Tuning a nanobody against PhnG

Target, the phosphonate C-P lyase system protein PhnG from Staphylococcaceae: MNKKRWTSLFIKYGKEEATDFLDTYRNAVPFQIISEPTEGLTMIKVREHAENSLFYIGEMLVTETKIRQEQTIGLGVVKGSNRNLSMAVAFIDLCFSLDLLTDELEQILESLEVKEAAYIEARTQEILKTKVDFDMMAE

Starting nanobody: QVQLQESGGGLVEAGGSLRLSCLGSGLFLAYRDTGWFRQAPGKEREFVASIRFSTKNTNYADSVKGRFTISRDNAKNTVYLQMSSLKPEDTAVYYCAGRRRRRGYVWGQGTQVTVSS

Computed backbone of the complex, before any changes:
Amino acid sequence: MNKKRWTSLFIKYGKEEATDFLDTYRNAVPFQIISEPTEGLTMIKVREHAENSLFYIGEMLVTETKIRQEQTIGLGVVKGSNRNLSMAVAFIDLCFSLDLLTDELEQILESLEVKEAAYIEARTQEILKTKVDFDMMAE
Amino acid sequence: QVQLQESGGGLVEAGGSLRLSCLGSGLFLAYRDTGWFRQAPGKEREFVASIRFSTKNTNYADSVKGRFTISRDNAKNTVYLQMSSLKPEDTAVYYCAGRRRRRGYVWGQGTQVTVSS
């Protein structure tokens, strides 16, 4: 599972699981904070299909954290103002890079995939209901 | 890189006991599995004992169950093998080892254990 995928799962479905993981394991995998959790703005970029060019369409608030264990860096960038989640994502990134606690992390991610599947199913049913209601109103 | 140093090997009479120590550097005890292997002359290296970091579960080769005990001391970054009721068949070079999920083993230099009859 790549970093974009597992980061999305934690941010969308596993905020508590991410912060609990950090609290549980931070003493076993000690790290230095290089950049404290800090809010900032990042440019939103869209790749235009026909020209393969990047266009800027706005700015987004993020919280960013950078930590280190010896020569290994962990980075946590999350949407919005959430310092605890940013730190937790940085720690999870560090653990994956060190190849530590990956069995625990994969168990958590599997449970988050189940949550995602349930959410998608429920949303799909709501969309189908809305489409039917709209078609009836147009009549 | 993690570096491993074994100590405690030597010559002991059958029925005797020895305690092996493995001092590791860095995050050795946070590795997925840490433990011991051994290799007798002319034989392949064989598993002896291990501890899983996350569950703290221990595992032993059938040939040493009930006689050997693996343990660790996190404060000293050290893994131990307490060997009791030693037999001449336990004669081997004992290697401390650690493994992460996606990477191969890290090995110590080995310590000789010789059990005389």

The site centres on target residues L98 to E106, where a loop (D99, L100, L101) runs into a helix bearing the acidic D103, E104 and E106. Target A28, V29, P30 and Q69 lie alongside. Both chains are numbered sequentially, with no antibody scheme. Every verdict on binding comes from a computer prediction of the interface, and the structures too are modelled rather than measured.

The starting nanobody is the first baseline. Its CDR1 gathers around target L100 and reaches D103, CDR2 meets A28, L101 and E104, and an arginine-rich CDR3 runs past D99.

The first variant combines R100->N and R101->Y in CDR3 and is expected to reduce affinity. Binder R100 hydrogen bonds to the target's L98 backbone and rests against D99 and L100, whereas asparagine reaches only D99. Tyrosine keeps the backbone hydrogen bond to target D99 and lies against T102 and D103, but loses the salt bridges to D103 and E106. Removing positive charge beside an acidic surface is a plausible cost, though either mutation could be responsible.

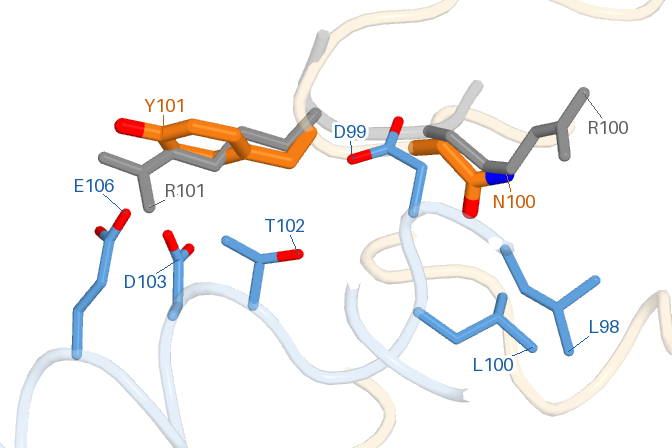
R100->N and R101->Y near target D99, D103 and E106, with old side chains gray, new ones orange and target residues blue. Throughout, dashed lines are the polar contacts of just the one model drawn; the description keeps to bonds found in a majority of the models.

R103->W, further along CDR3, is expected to leave affinity essentially unchanged. The arginine only grazes target S97 and D99, and tryptophan settles against D99 to no evident benefit. This position seems peripheral, and the baseline stays.

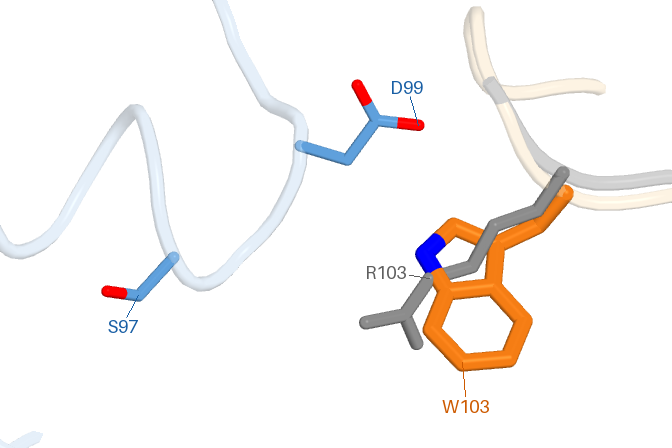
R103->W beside target S97 and D99.

Pairing L27->F with R32->K in CDR1 is expected to reduce affinity sharply. In the baseline, L27 sits against target P30, Q69 and L100, and R32 forms a salt bridge with target D103. The variant has no reliable docked position, so its contacts cannot be read. The ring may be too bulky or the lysine too short, but the effects cannot be separated.

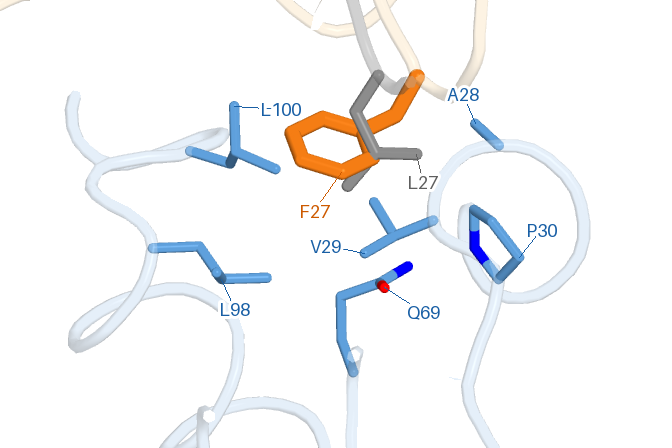
L27->F among target P30, Q69 and L100.

A30->L, also in CDR1, is expected to enhance affinity. Alanine touches only target L100, while leucine spans L100 and A28, probably burying more nonpolar surface. Nearby contacts adjust: binder L27 leaves P30 and Q69, F53 picks up E104, and the S54 hydrogen bond moves from E104 to D103. This variant becomes the baseline.

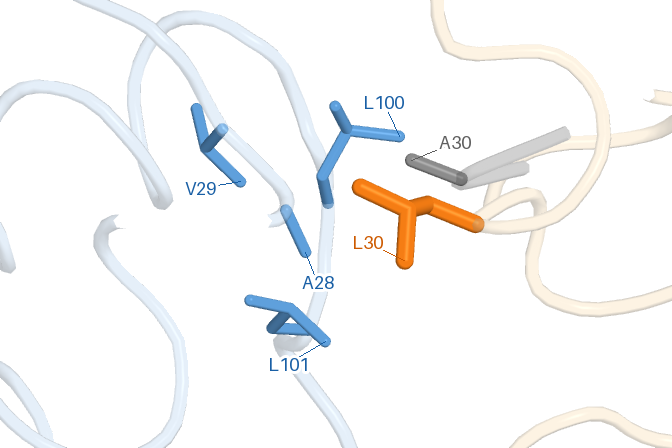
A30->L with target A28, V29, L100 and L101.

Next come L29->F in CDR1 and R102->H in CDR3, which together are expected to enhance affinity. Binder L29 has no consistent partner, but phenylalanine reaches target A28. Histidine retains the arginine's backbone hydrogen bond to target D99 and adds a side-chain one. Either gain could offset the accompanying loss of binder R101's salt bridge to E106. Both mutations are carried forward.

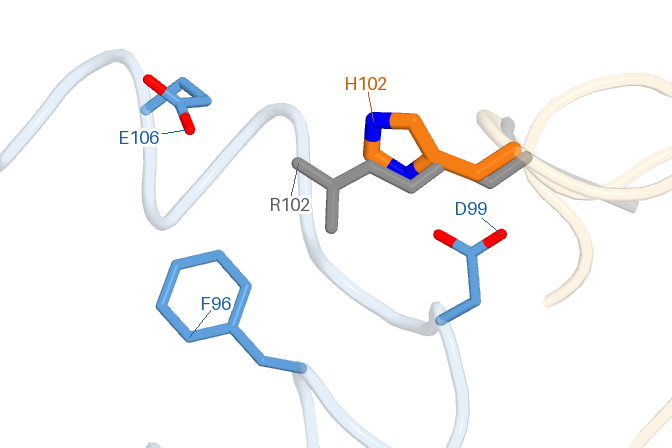
R102->H near target F96, D99 and E106.

With L27->V and H102->Y, the expectation is reduced affinity. Valine still touches target L100. Tyrosine keeps the backbone hydrogen bond to target D99 but lacks histidine's side-chain bond, which may be part of the cost. Binder R100 also slips off L100 and S54 packs less against D103, while R103 gains a backbone hydrogen bond to D99. Neither mutation is kept.

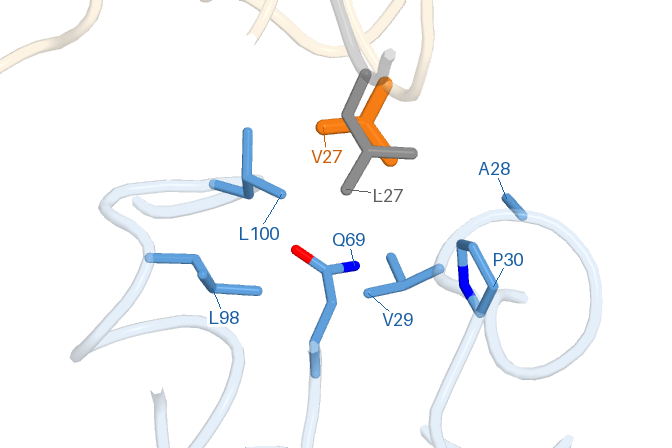
L27->V near target P30, Q69 and L100.

The CDR3 pair R101->K and R103->S is expected to enhance affinity. Lysine preserves the backbone hydrogen bond to target D99 and switches the salt bridge from D103 to E106. Serine gives up the arginine's hydrogen bond to the target's S97 backbone and merely brushes D99. Since binder R32 already pairs with D103, the new arrangement may match charges better, although neither mutation is tested alone. Both join the baseline.

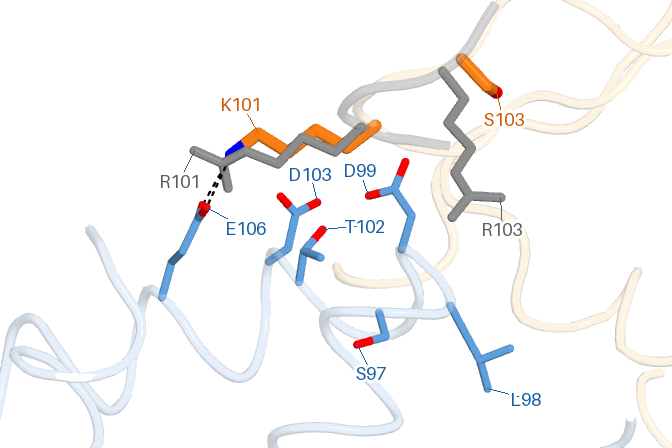
R101->K and R103->S with target S97, D99, D103 and E106.

In CDR2, F53->R is expected to reduce affinity greatly. The phenylalanine lies against target L101 and E104, and with arginine the nanobody has no convincing placement. A nearby glutamate might seem to invite a positive charge, but covering L101 with a nonpolar ring apparently matters more.

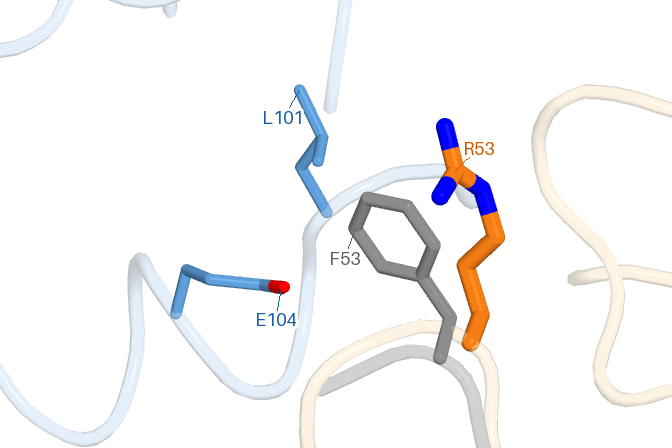
F53->R by target L101 and E104, with the variant laid onto the earlier design's pose.

A large drop in affinity is expected from F29->L with L30->K. Binder residue 29 loses target A28, and the lysine touches L100 but no longer A28. The nanobody shifts, breaking the contact of F53 with target E104 and the hydrogen bonds from S54 to D103 and from K101's backbone to D99. Earlier baselines tolerate L29, so I suspect the charge placed on a nonpolar patch, though this pair cannot prove it.

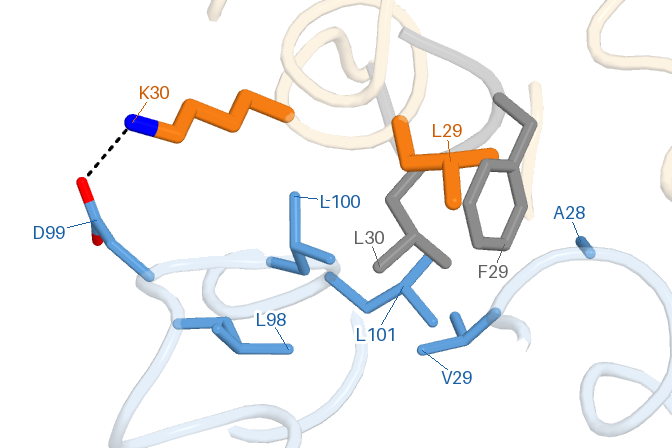
F29->L and L30->K near target A28 and L100, with the old binder laid onto the new pose.

Combining F53->R with R100->K is expected to reduce affinity severely. No dependable pose emerges to compare with F53's packing on target L101 and E104 or R100's hold on L98, D99 and L100. F53->R does this by itself, so we learn little about lysine at binder position 100.

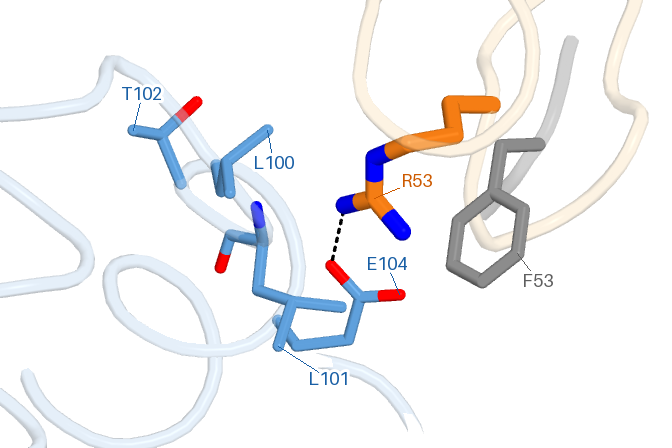
F53->R near target L100, L101, T102 and E104.

R32->Q on its own is expected to reduce affinity by a wide margin. The shorter, neutral glutamine hardly reaches target D103, so the salt bridge goes, as do the side-chain hydrogen bonds from binder S54 to D103 and H102 to D99. Binder K101 now pairs with D103 and S103 bonds to D99, without making up the loss. The arginine probably helps organize the surrounding polar contacts.

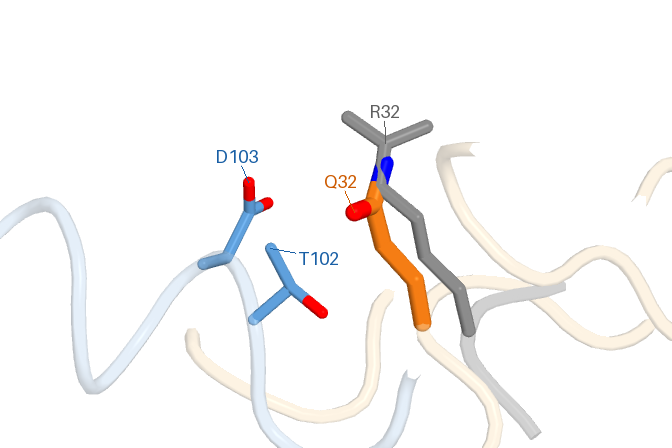
R32->Q beside target T102 and D103.

For L27->R, affinity is expected to fall steeply. Arginine keeps leucine's contact with target L100, adds P30 and hydrogen bonds to the A28 backbone, so the contacts do not explain the result. One possibility is the cost of stripping water from a charge in largely nonpolar surroundings.

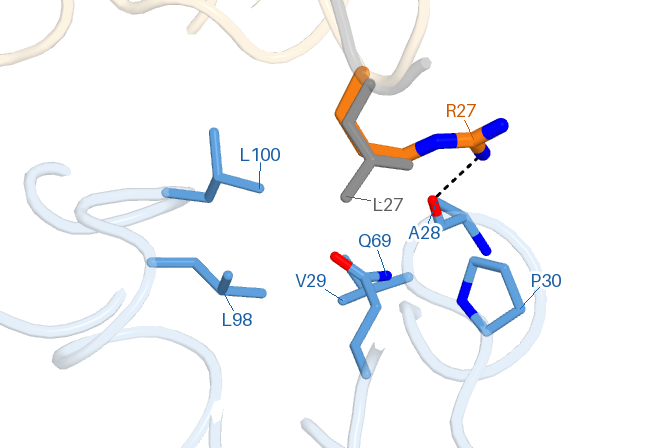
L27->R with target A28, P30 and L100.

K101->L is expected to reduce affinity substantially. The backbone hydrogen bond to target D99 survives, and leucine touches T102, but the salt bridge to E106 is gone. With the backbone bond intact, this points to the positive charge as the side chain's contribution, consistent with the earlier variant carrying tyrosine here.

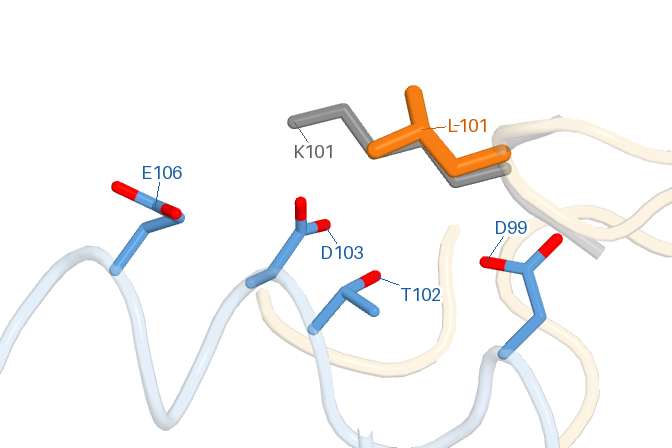
K101->L among target D99, T102, D103 and E106.

Y31->G in CDR1 is expected to bring a major reduction in affinity. Tyrosine leans on target L100, and the glycine variant cannot be placed with confidence. Glycine both removes that packing and makes the backbone more flexible, which could unsettle the neighbouring CDR1 contacts.

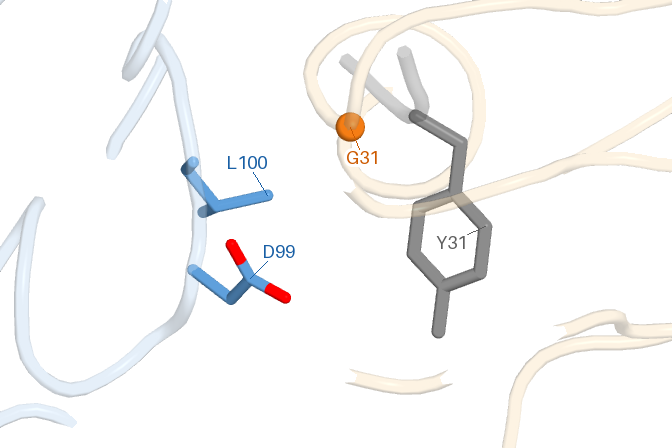
Y31->G next to target D99 and L100.

Methionines at both positions, L30->M and Y31->M, are expected to reduce affinity heavily. M30 keeps target A28 but trades L100 for V29 and L101, while M31 finds no stable partner. Binder S103 gains a hydrogen bond to D99. Neither methionine covers target L100, which suggests that shape matters here as well as hydrophobicity, though their separate effects are unknown.

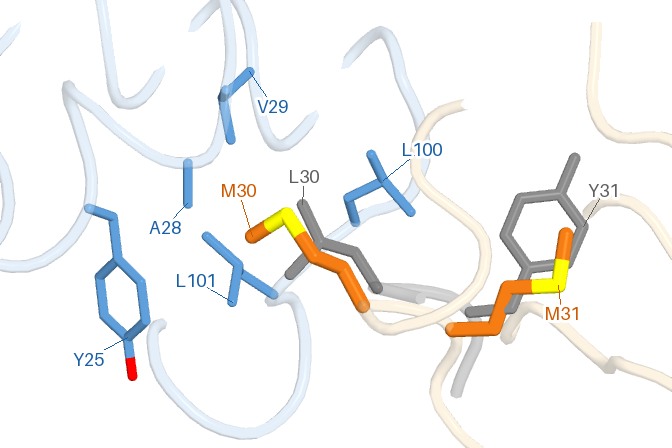
L30->M and Y31->M near target A28, V29, L100 and L101.

The best design overall carries L29->F, A30->L, R101->K, R102->H and R103->S. Its interface is confidently modelled, and it is expected to bind far better than the starting nanobody.

Final sequence: QVQLQESGGGLVEAGGSLRLSCLGSGLFFLYRDTGWFRQAPGKEREFVASIRFSTKNTNYADSVKGRFTISRDNAKNTVYLQMSSLKPEDTAVYYCAGRRKHSGYVWGQGTQVTVSS

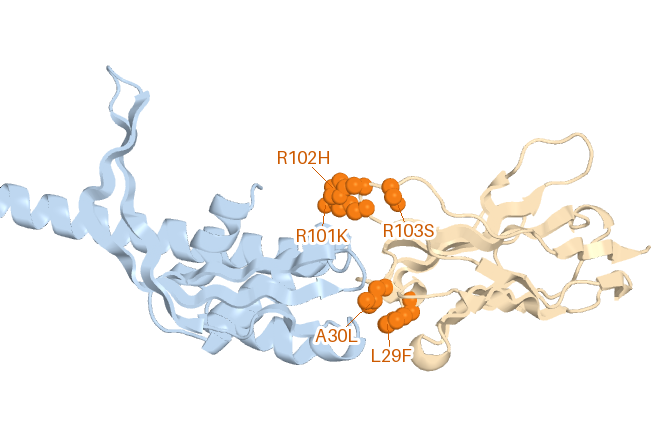
The whole final complex, with the target pale blue, the binder pale orange and side chains that differ from the start as orange spheres.

The predictions favor nonpolar cover for target A28, L100 and L101. That means leucines at binder positions 27 and 30 and aromatic rings at 31 and 53, with F29 a possible further help. For the acidic part of the site, they favor arginine at binder 32 facing D103, supported by S54, and a positive side chain at 101, with lysine reaching E106 in the best design. Target D99 is held by the CDR3 backbone and H102, while binder R100 bonds to the L98 backbone, although these two side chains are only changed alongside other mutations. Binder position 103 looks permissive. The things to avoid are charges at binder 27, 53 and probably 30, neutral replacements at 32 or 101, and loss of the ring at 31.